Q: The target is 3799_t:CDS:1, from Glomeromycetes: MNDQISDSNSKPFPVTTRQSARVINGDHTEVLVLGFIDKILVIISQYGSIGSLIYATLEKSPAPLALSPTTASTPLLGIYPTLYQLYVNEIAQLIRNENQGEQRGVVVGLALKERAENEGTLGNTEVFENAMEMIKECKVW

The starting nanobody, numbered sequentially: QVQLQESGGGLVQAGGSLRLSCAASGSDDVLEDMTWYRQAPGKQREWVATMDEDDMPLYASSVEGRFTLSRDNAKNTVYLQMNSLKPEDTAVYYCNLLQDNELYWGQGTQVTVSS

Structure prediction before any mutation:
């Protein structure tokens, strides 16, 4: 269990930090969430490193379709395939749904193992769905 | 500029099938990433399925094996074929398009599965 960092009277600086780890389908998977003053950083890694970084803003959808707070995302580093776009969009929605007043932008770091074709889409779905649960355990919003 | 129109929802008995359509207008380019979401009353929106421009689908575990995405580029339309429907599939289904780094949403189509 990692130390929780800071409340309103905190002595250390920081950065509120939460993390979780699981073995998912045989792969060690870590989620690290950092709450900076102006950004939330969410890292999901199966290699212990950051493969891609993507920035997303949390904006309200038009009123009849208030389903997702993201408007557009900007890859900062690495690749940004459709699977990563799904992660970013769902992370942004999760944060907005849990805290409607959250105004910080979100930086998502993803380093996921490439799945062999014979594993099909079920492996990717299992990692995605578990990662969303792990992020909910690590909220800093 | 781009507008999305969902259709194909309705009332169906458990075990039945429906095909949802999401037609895009206002774009001359091949559609990029299309995603279906659903939202049941009182619940948070749930991801259902995603298809990229290379027709590589990804499905939520709750629908894998029962739902199938397909695309008709001539009509700029993505389809969600929903088979073996369950009461738990009852929701408003929304399509979402990420195109040219912009997100577009449809207005949704109701699917109701009676037991």
């Amino acid at each position: 269990m990692n130390d929780q960092i800071s409340d309103s009277n905190s002595k250390p600086f920081p950065v509120t930090t939460r993390q979780s780890a699981r073995v998912i389908n045989g792969d060690h998977t870590e989620v690290l969430v950092l709450g900076f003053i102006d950004k939330i950083l969410v890292i999901i890694s199966q290699y212990g490193s950051i493969g891609s970084l993507i920035y997303a803003t949390l904006e309200k959808s038009p009123a009849p379709l208030a389903l997702s707070p993201t408007t557009a995302s900007t890859p900062l580093l690495g690749i940004y395939p459709t699977l990563y776009q799904l992660y970013v969009n769902e992370i942004a929605q999760l944060i907005r749904n849990e805290n409607q007043g959250e105004q910080r932008g979100v930086v998502v770091g993803l380093a996921l193992k490439e799945r062999a074709e014979n594993e099909g889409t079920l492996g990717n779905t299992e990692v995605f769905e578990n990662a969303m649960e792990m992020i909910k355990e690590c909220k800093v919003w | 500029q781009v507008q999305l129109q969902e259709s194909g929802g309705g009332l169906v008995q458990a075990g039945g099938s429906l095909r949802l359509s999401c037609a895009a207008s206002g774009s001359d380019d091949v559609l990029e990433d299309m995603t279906w979401y659903r939202q049941a009353p009182g619940k948070q929106r749930e991801w259902v399925a995603t298809m990229d421009e290379d027709d590589m689908p990804l499905y939520a575990s709750s629908v894998e094996g029962r739902f199938t995405l397909s695309r008709d580029n001539a009509k700029n339309t993505v389809y969600l074929q929903m088979n073996s429907l369950k009461p738990e599939d009852t929701a408003v289904y929304y399509c979402n398009l990420l195109q040219d780094n912009e997100l577009y949403w449809g207005q949704g189509t109701q699917v109701t599965v009676s037991s």

A: All structures and binding effects here are computed predictions rather than measurements.

Q: What does p.Leu58Ile + p.Leu103Asp do to the nanobody?

A: Its CDR2 Leu58 rests against target Thr121 and Asn124, and its CDR3 Leu103 against target Thr70 and Thr71. The candidate is a poorer predicted binder than the start, our initial reference. No reliable pose emerges, and neither mutation can be singled out.

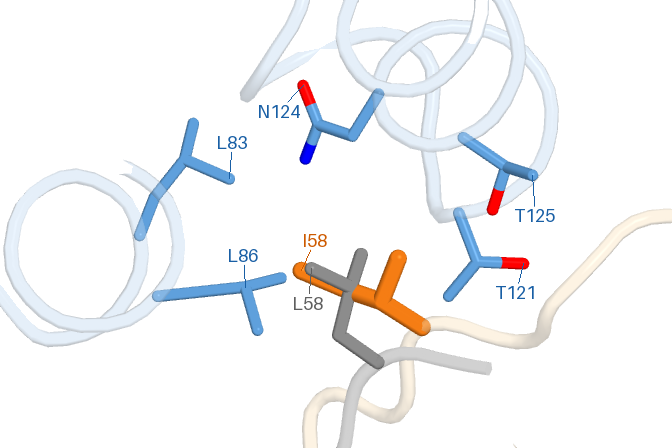
Position 58 with p.Leu58Ile (old side chain gray, new orange) near target Thr121 and Asn124 (blue). Each close-up shows one of several predicted models, with close polar atoms joined by dashes; the discussion ignores those that don't recur across predictions.

Q: And p.Leu58His alone?

A: This replaces the same leucine beside target Thr121 and Asn124, and the calculation strongly disfavors it. The binder's placement becomes uncertain; a polar ring may substitute poorly for aliphatic packing.

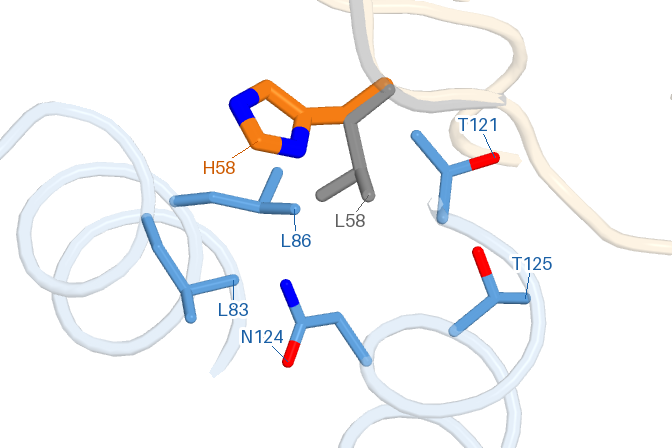
The p.Leu58His variant overlaid on the reference pose, near target Thr121 and Asn124.

Q: What about p.Thr50Ala + p.Leu58Ala + p.Leu103Ile?

A: Both leucines change, along with CDR2 Thr50, which grazes target Thr82 and Leu86. This is predicted to be very damaging. No dependable pose results, though the two alanines plausibly remove useful packing.

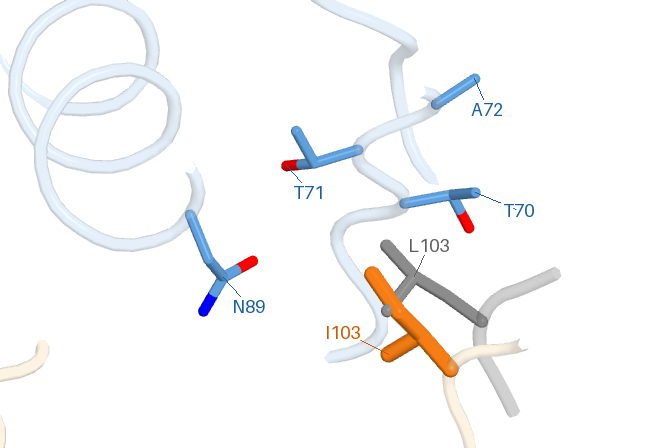
Mutation p.Leu103Ile beside target Thr70 and Thr71.

Q: How does p.Asp33Phe + p.Met34Val + p.Pro57Lys fare?

A: In CDR1, Asp33 hydrogen-bonds to target Thr82 and Gln85, while Met34 has no stable contact. CDR2 Pro57 brushes target Thr121. The set is predicted to be tolerated, without gain. The pose shifts and Phe33 lies against target Thr82, Gln85 and Leu86, perhaps offsetting the lost bonds.

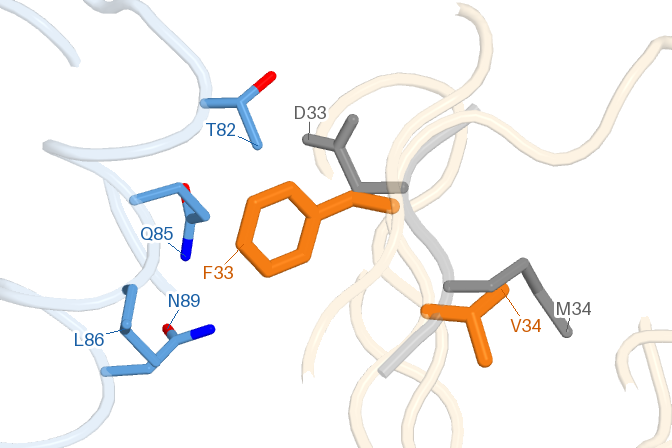
Mutations p.Asp33Phe + p.Met34Val with target Thr82, Gln85 and Leu86.

Q: And p.Asp52Glu + p.Tyr59Thr?

A: In CDR2, Asp52 contacts target Thr82, and Tyr59's backbone bonds to target Thr125. Predicted binding hardly changes. Glu52 makes only glancing contacts, while Thr59 keeps the bond, which needs no particular side chain.

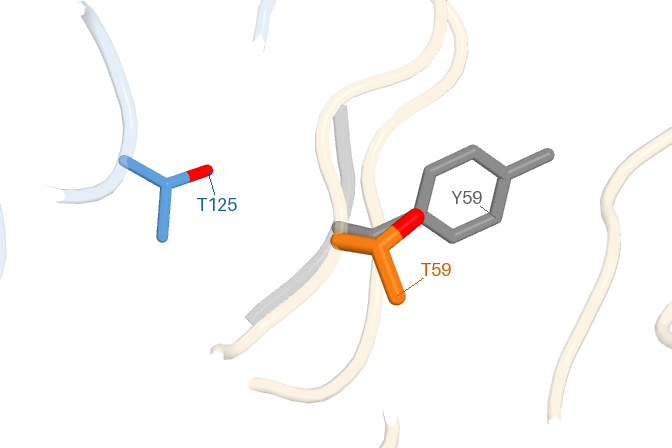
Mutation p.Tyr59Thr beside target Thr125.

Q: What happens with p.Leu98Arg + p.Glu102Lys?

A: In CDR3, Leu98 leans on target Gln85, and Glu102 has no lasting partner. The modelled interface improves, making this the reference. Arg98 keeps that packing and adds hydrogen bonds to target Ser73 and Gln85. Those may explain the gain, though Lys102, still unengaged, could contribute through charge.

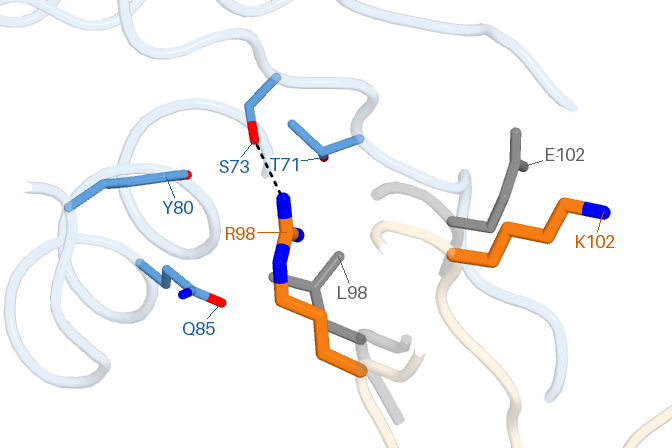
Mutations p.Leu98Arg + p.Glu102Lys with target Ser73 and Gln85.

Q: What of p.Asp33Arg + p.Asn101Asp + p.Leu103Ile?

A: Asp33 bonds to target Thr82 and Gln85, and CDR3 Asn101 to target Ser73's backbone; Leu103 skims target Thr70, Thr71 and Asn89. This is a far poorer predicted binder. Without a trustworthy pose, disrupted hydrogen bonding is only a possible cause.

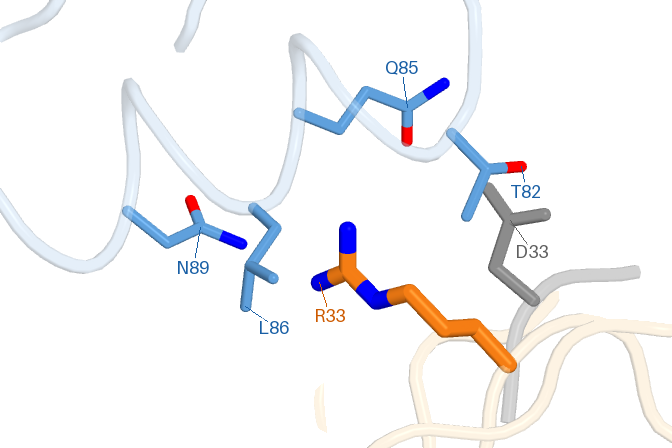
Mutation p.Asp33Arg near target Thr82 and Gln85.

Q: And p.Thr50Ser?

A: Thr50 lightly touches target Thr82 and Leu86. The mutation is predicted to weaken binding. Serine grazes only the leucine, suggesting that threonine's methyl group fills useful space.

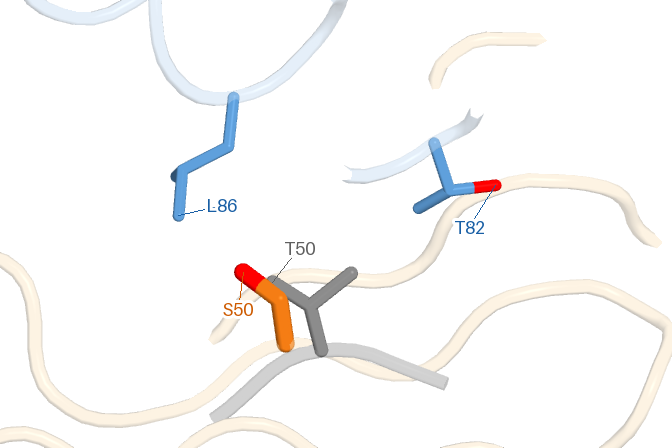
Mutation p.Thr50Ser beside target Thr82 and Leu86.

Q: How about p.Asp33Leu + p.Met56Glu + p.Arg98Ile?

A: Asp33 bonds to target Thr82 and Gln85, Arg98 to target Ser73 and Gln85, and CDR2 Met56 has no persistent contact. The calculation favors this candidate, which becomes the reference. Leu33 meets target Gln85, Ile98 sits against target Ala72 and Asn89, and framework Tyr37 gains a bond to target Gln93. These contacts apparently outweigh the lost bonds, but no mutation's share is isolated.

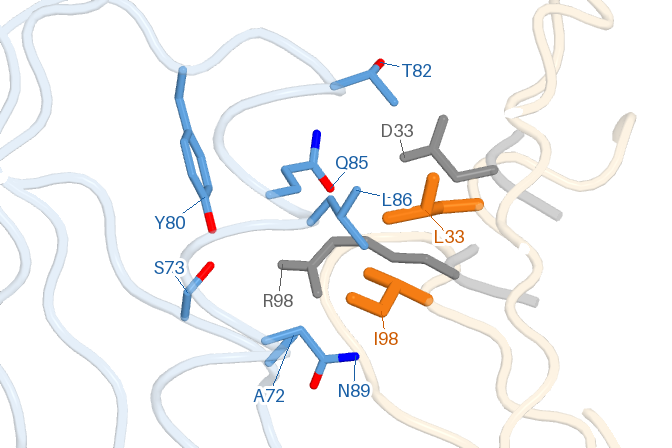
Mutations p.Asp33Leu + p.Arg98Ile with target Ala72, Gln85 and Asn89.

Q: What does p.Asn101Ile do?

A: Asn101 bonds to the backbone of target Ala72 and Ser73. Replacing it is predicted to be highly damaging. No convincing pose remains, probably because isoleucine's side chain cannot hydrogen-bond to this loop.

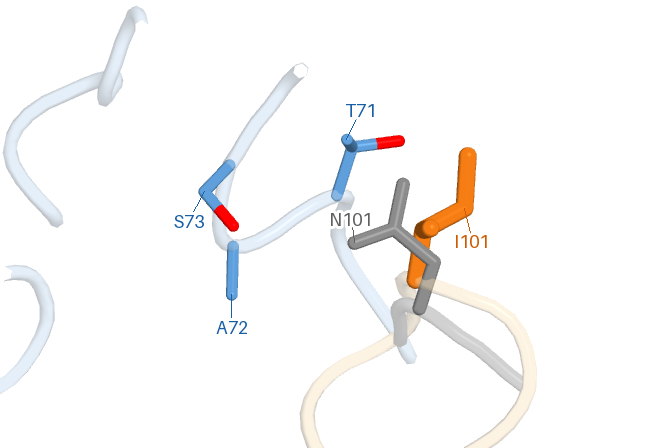
Mutation p.Asn101Ile near target Ala72 and Ser73.

Q: And p.Leu33Met + p.Tyr59Trp + p.Ile98Glu?

A: Leu33 contacts target Gln85, Tyr59 target Thr125, and Ile98 target Ala72 and Asn89. The calculation finds little difference, so the reference stays. Met33 also reaches target Thr82, Trp59 adds target Thr121, and Glu98 bonds to target Asn89. Losses elsewhere, including Tyr37's bond to target Glu90, may cancel these gains.

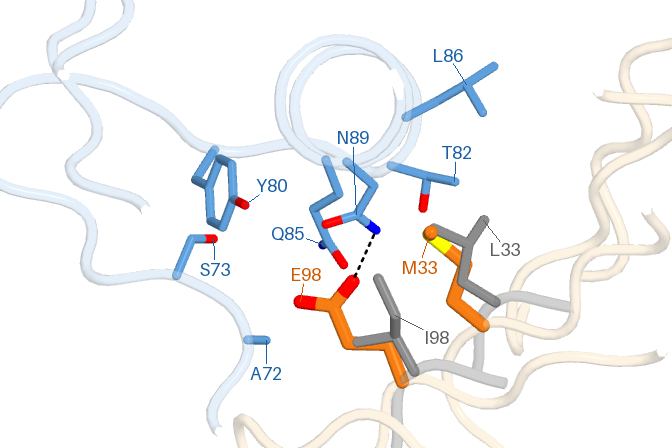
Mutations p.Leu33Met + p.Ile98Glu with target Thr82, Gln85 and Asn89.

Q: What comes of p.Pro57Ser?

A: Pro57 only brushes target Thr121. The modelled interface improves greatly, and this becomes the reference. Ser57 merely grazes target Leu122, but binder Thr50 and Asp52 now press against that leucine, and Asp52 bonds to target Thr121. Removing proline's backbone constraint may let CDR2 settle differently.

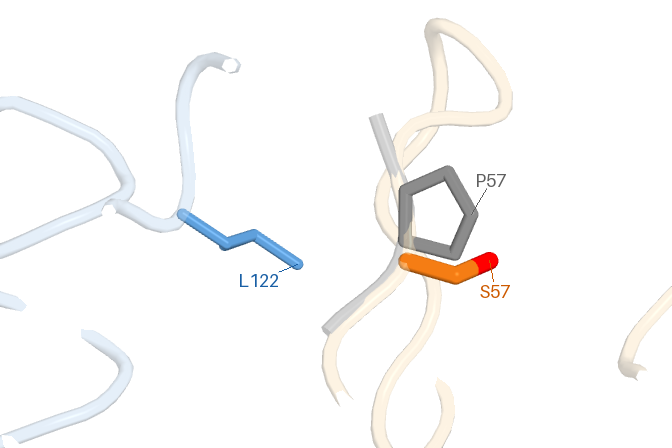
Mutation p.Pro57Ser beside target Leu122.

Q: And p.Leu33Phe + p.Ile98Phe?

A: Leu33 now skims target Thr82, Gln85, Leu86 and Leu122; Ile98 contacts target Ala72 and Asn89. The pair is predicted to weaken binding sharply, and no reliable pose emerges. Crowding at binder position 98 is plausible, since Phe33 appears in an earlier, tolerated combination.

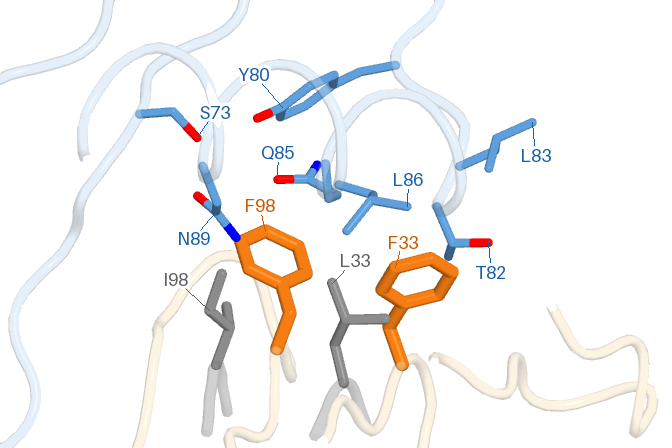
Mutations p.Leu33Phe + p.Ile98Phe with target Gln85, Leu86 and Asn89.

Q: How does p.Leu33Val + p.Leu58Asn + p.Tyr104Trp compare?

A: Leu33's contacts are faint, Leu58 nestles among target Leu122, Asn124, Thr125 and Phe128, and CDR3 Tyr104 meets target Pro69. The modelled interface deteriorates severely. Trp104 adds target Ser68, and Asn58 bonds to the backbone of target Thr121 through Gly123. However, binder Thr50 and Asp52 lose target Leu122, and the new bonds may not repay the lost packing.

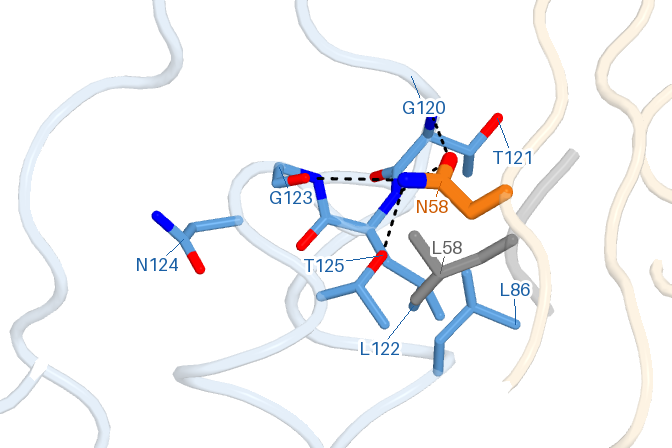
Mutation p.Leu58Asn beside target Gly120 through Thr125.

Q: What about p.Ile98Met?

A: Ile98 sits against target Ala72 and Asn89. Methionine is disfavored by the calculation. It trades target Ala72 for Gln85, and binder Lys102 loses a bond to target Thr71, suggesting a looser hold on that loop.

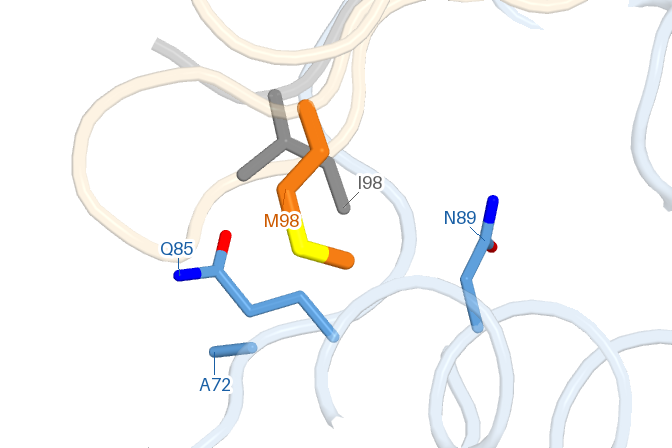
Mutation p.Ile98Met with target Ala72, Gln85 and Asn89.

Q: And p.Asp55Ser + p.Leu58Ile?

A: CDR2 Asp55 has no regular partner; Leu58 contacts target Leu122, Asn124, Thr125 and Phe128. The pair is predicted to be tolerated but is not carried forward. Ser55 stays unengaged, and Ile58 exchanges target Phe128 for Leu86, apparently preserving enough hydrophobic packing.

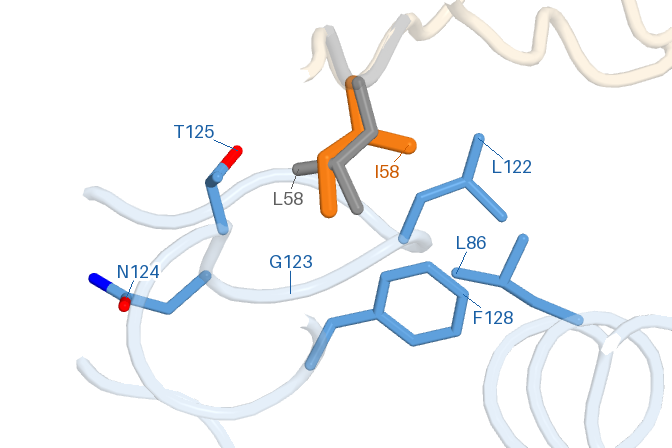
Mutation p.Leu58Ile among target Leu86, Leu122 and Phe128.

Q: What follows from p.Leu33His + p.Ile98Pro + p.Leu103Gln?

A: Leu33 touches lightly, Ile98 meets target Ala72 and Asn89, and Leu103 contacts target Glu59 and Ala72 while pairing backbones with target Thr70. The candidate is a much poorer predicted binder. In a shifted pose, His33 bonds to target Thr82 and Gln103 to target Thr70 and Asn89, but Pro98 disengages and Asn101 loses its bond to target Ala72. Proline may distort CDR3, although its effect is not isolated.

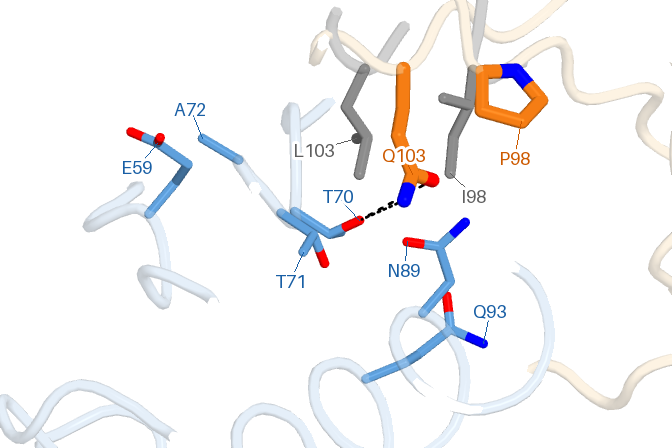
Mutations p.Ile98Pro + p.Leu103Gln with target Thr70, Ala72 and Asn89.

Q: And p.Thr50Ser + p.Leu58Phe?

A: Thr50 rests on target Leu86 and Leu122, and Leu58 on the target patch including Leu122 and Phe128. The calculation heavily disfavors the pair. Both positions lose target Leu122, as does binder Asp52, and Phe58 instead meets target Leu83, Thr121 and Asn124. The missing methyl and bulkier ring may together spoil the fit.

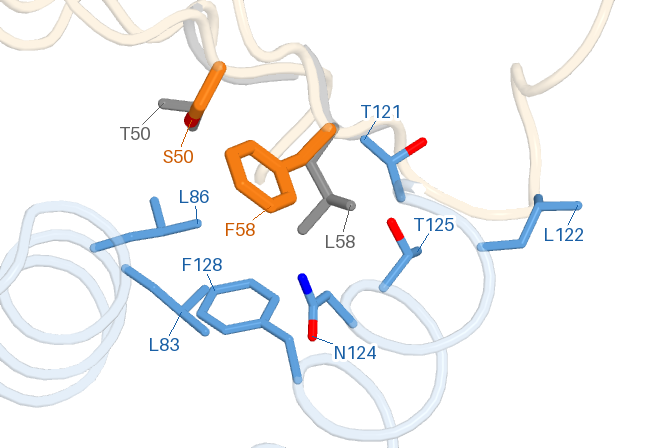
Mutations p.Thr50Ser + p.Leu58Phe with target Leu83, Leu86 and Leu122.

Q: Which design comes out best overall?

A: The one carrying p.Asp33Leu + p.Met56Glu + p.Pro57Ser + p.Leu98Ile + p.Glu102Lys, a far better predicted binder than the start, with a confidently modelled interface: QVQLQESGGGLVQAGGSLRLSCAASGSDDVLELMTWYRQAPGKQREWVATMDEDDESLYASSVEGRFTLSRDNAKNTVYLQMNSLKPEDTAVYYCNLIQDNKLYWGQGTQVTVSS

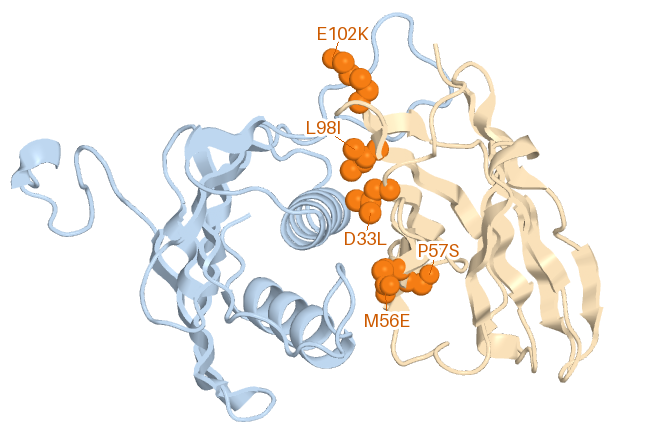
The final complex, with the target pale blue, the binder pale orange and side chains differing from the start as orange spheres.

Q: What does this target want from a binder?

A: The predictions favor CDR2 fitted around target Leu122, with threonine at binder position 50, serine rather than proline at 57, and leucine or isoleucine at 58. In CDR3, they favor Asn101 bonding to target Ala72 and Ser73, with Ile98 and Leu103 packed alongside. The framework supplies hydrogen bonds from Tyr37, Arg45 and Ser61 to target Glu90, Gln93 and Glu129, respectively, plus aromatic packing from Trp47 and Trp105, though none of these is varied. Binder positions 33 and 59 appear more permissive.

The calculations argue against binder Ser50, His58, Met98 and Ile101 individually. Less certainly, because they come in combinations, they disfavor alanine, asparagine or phenylalanine at 58 and phenylalanine or proline at 98. Extra hydrogen bonds alone do not ensure better predicted binding, especially when packing is lost.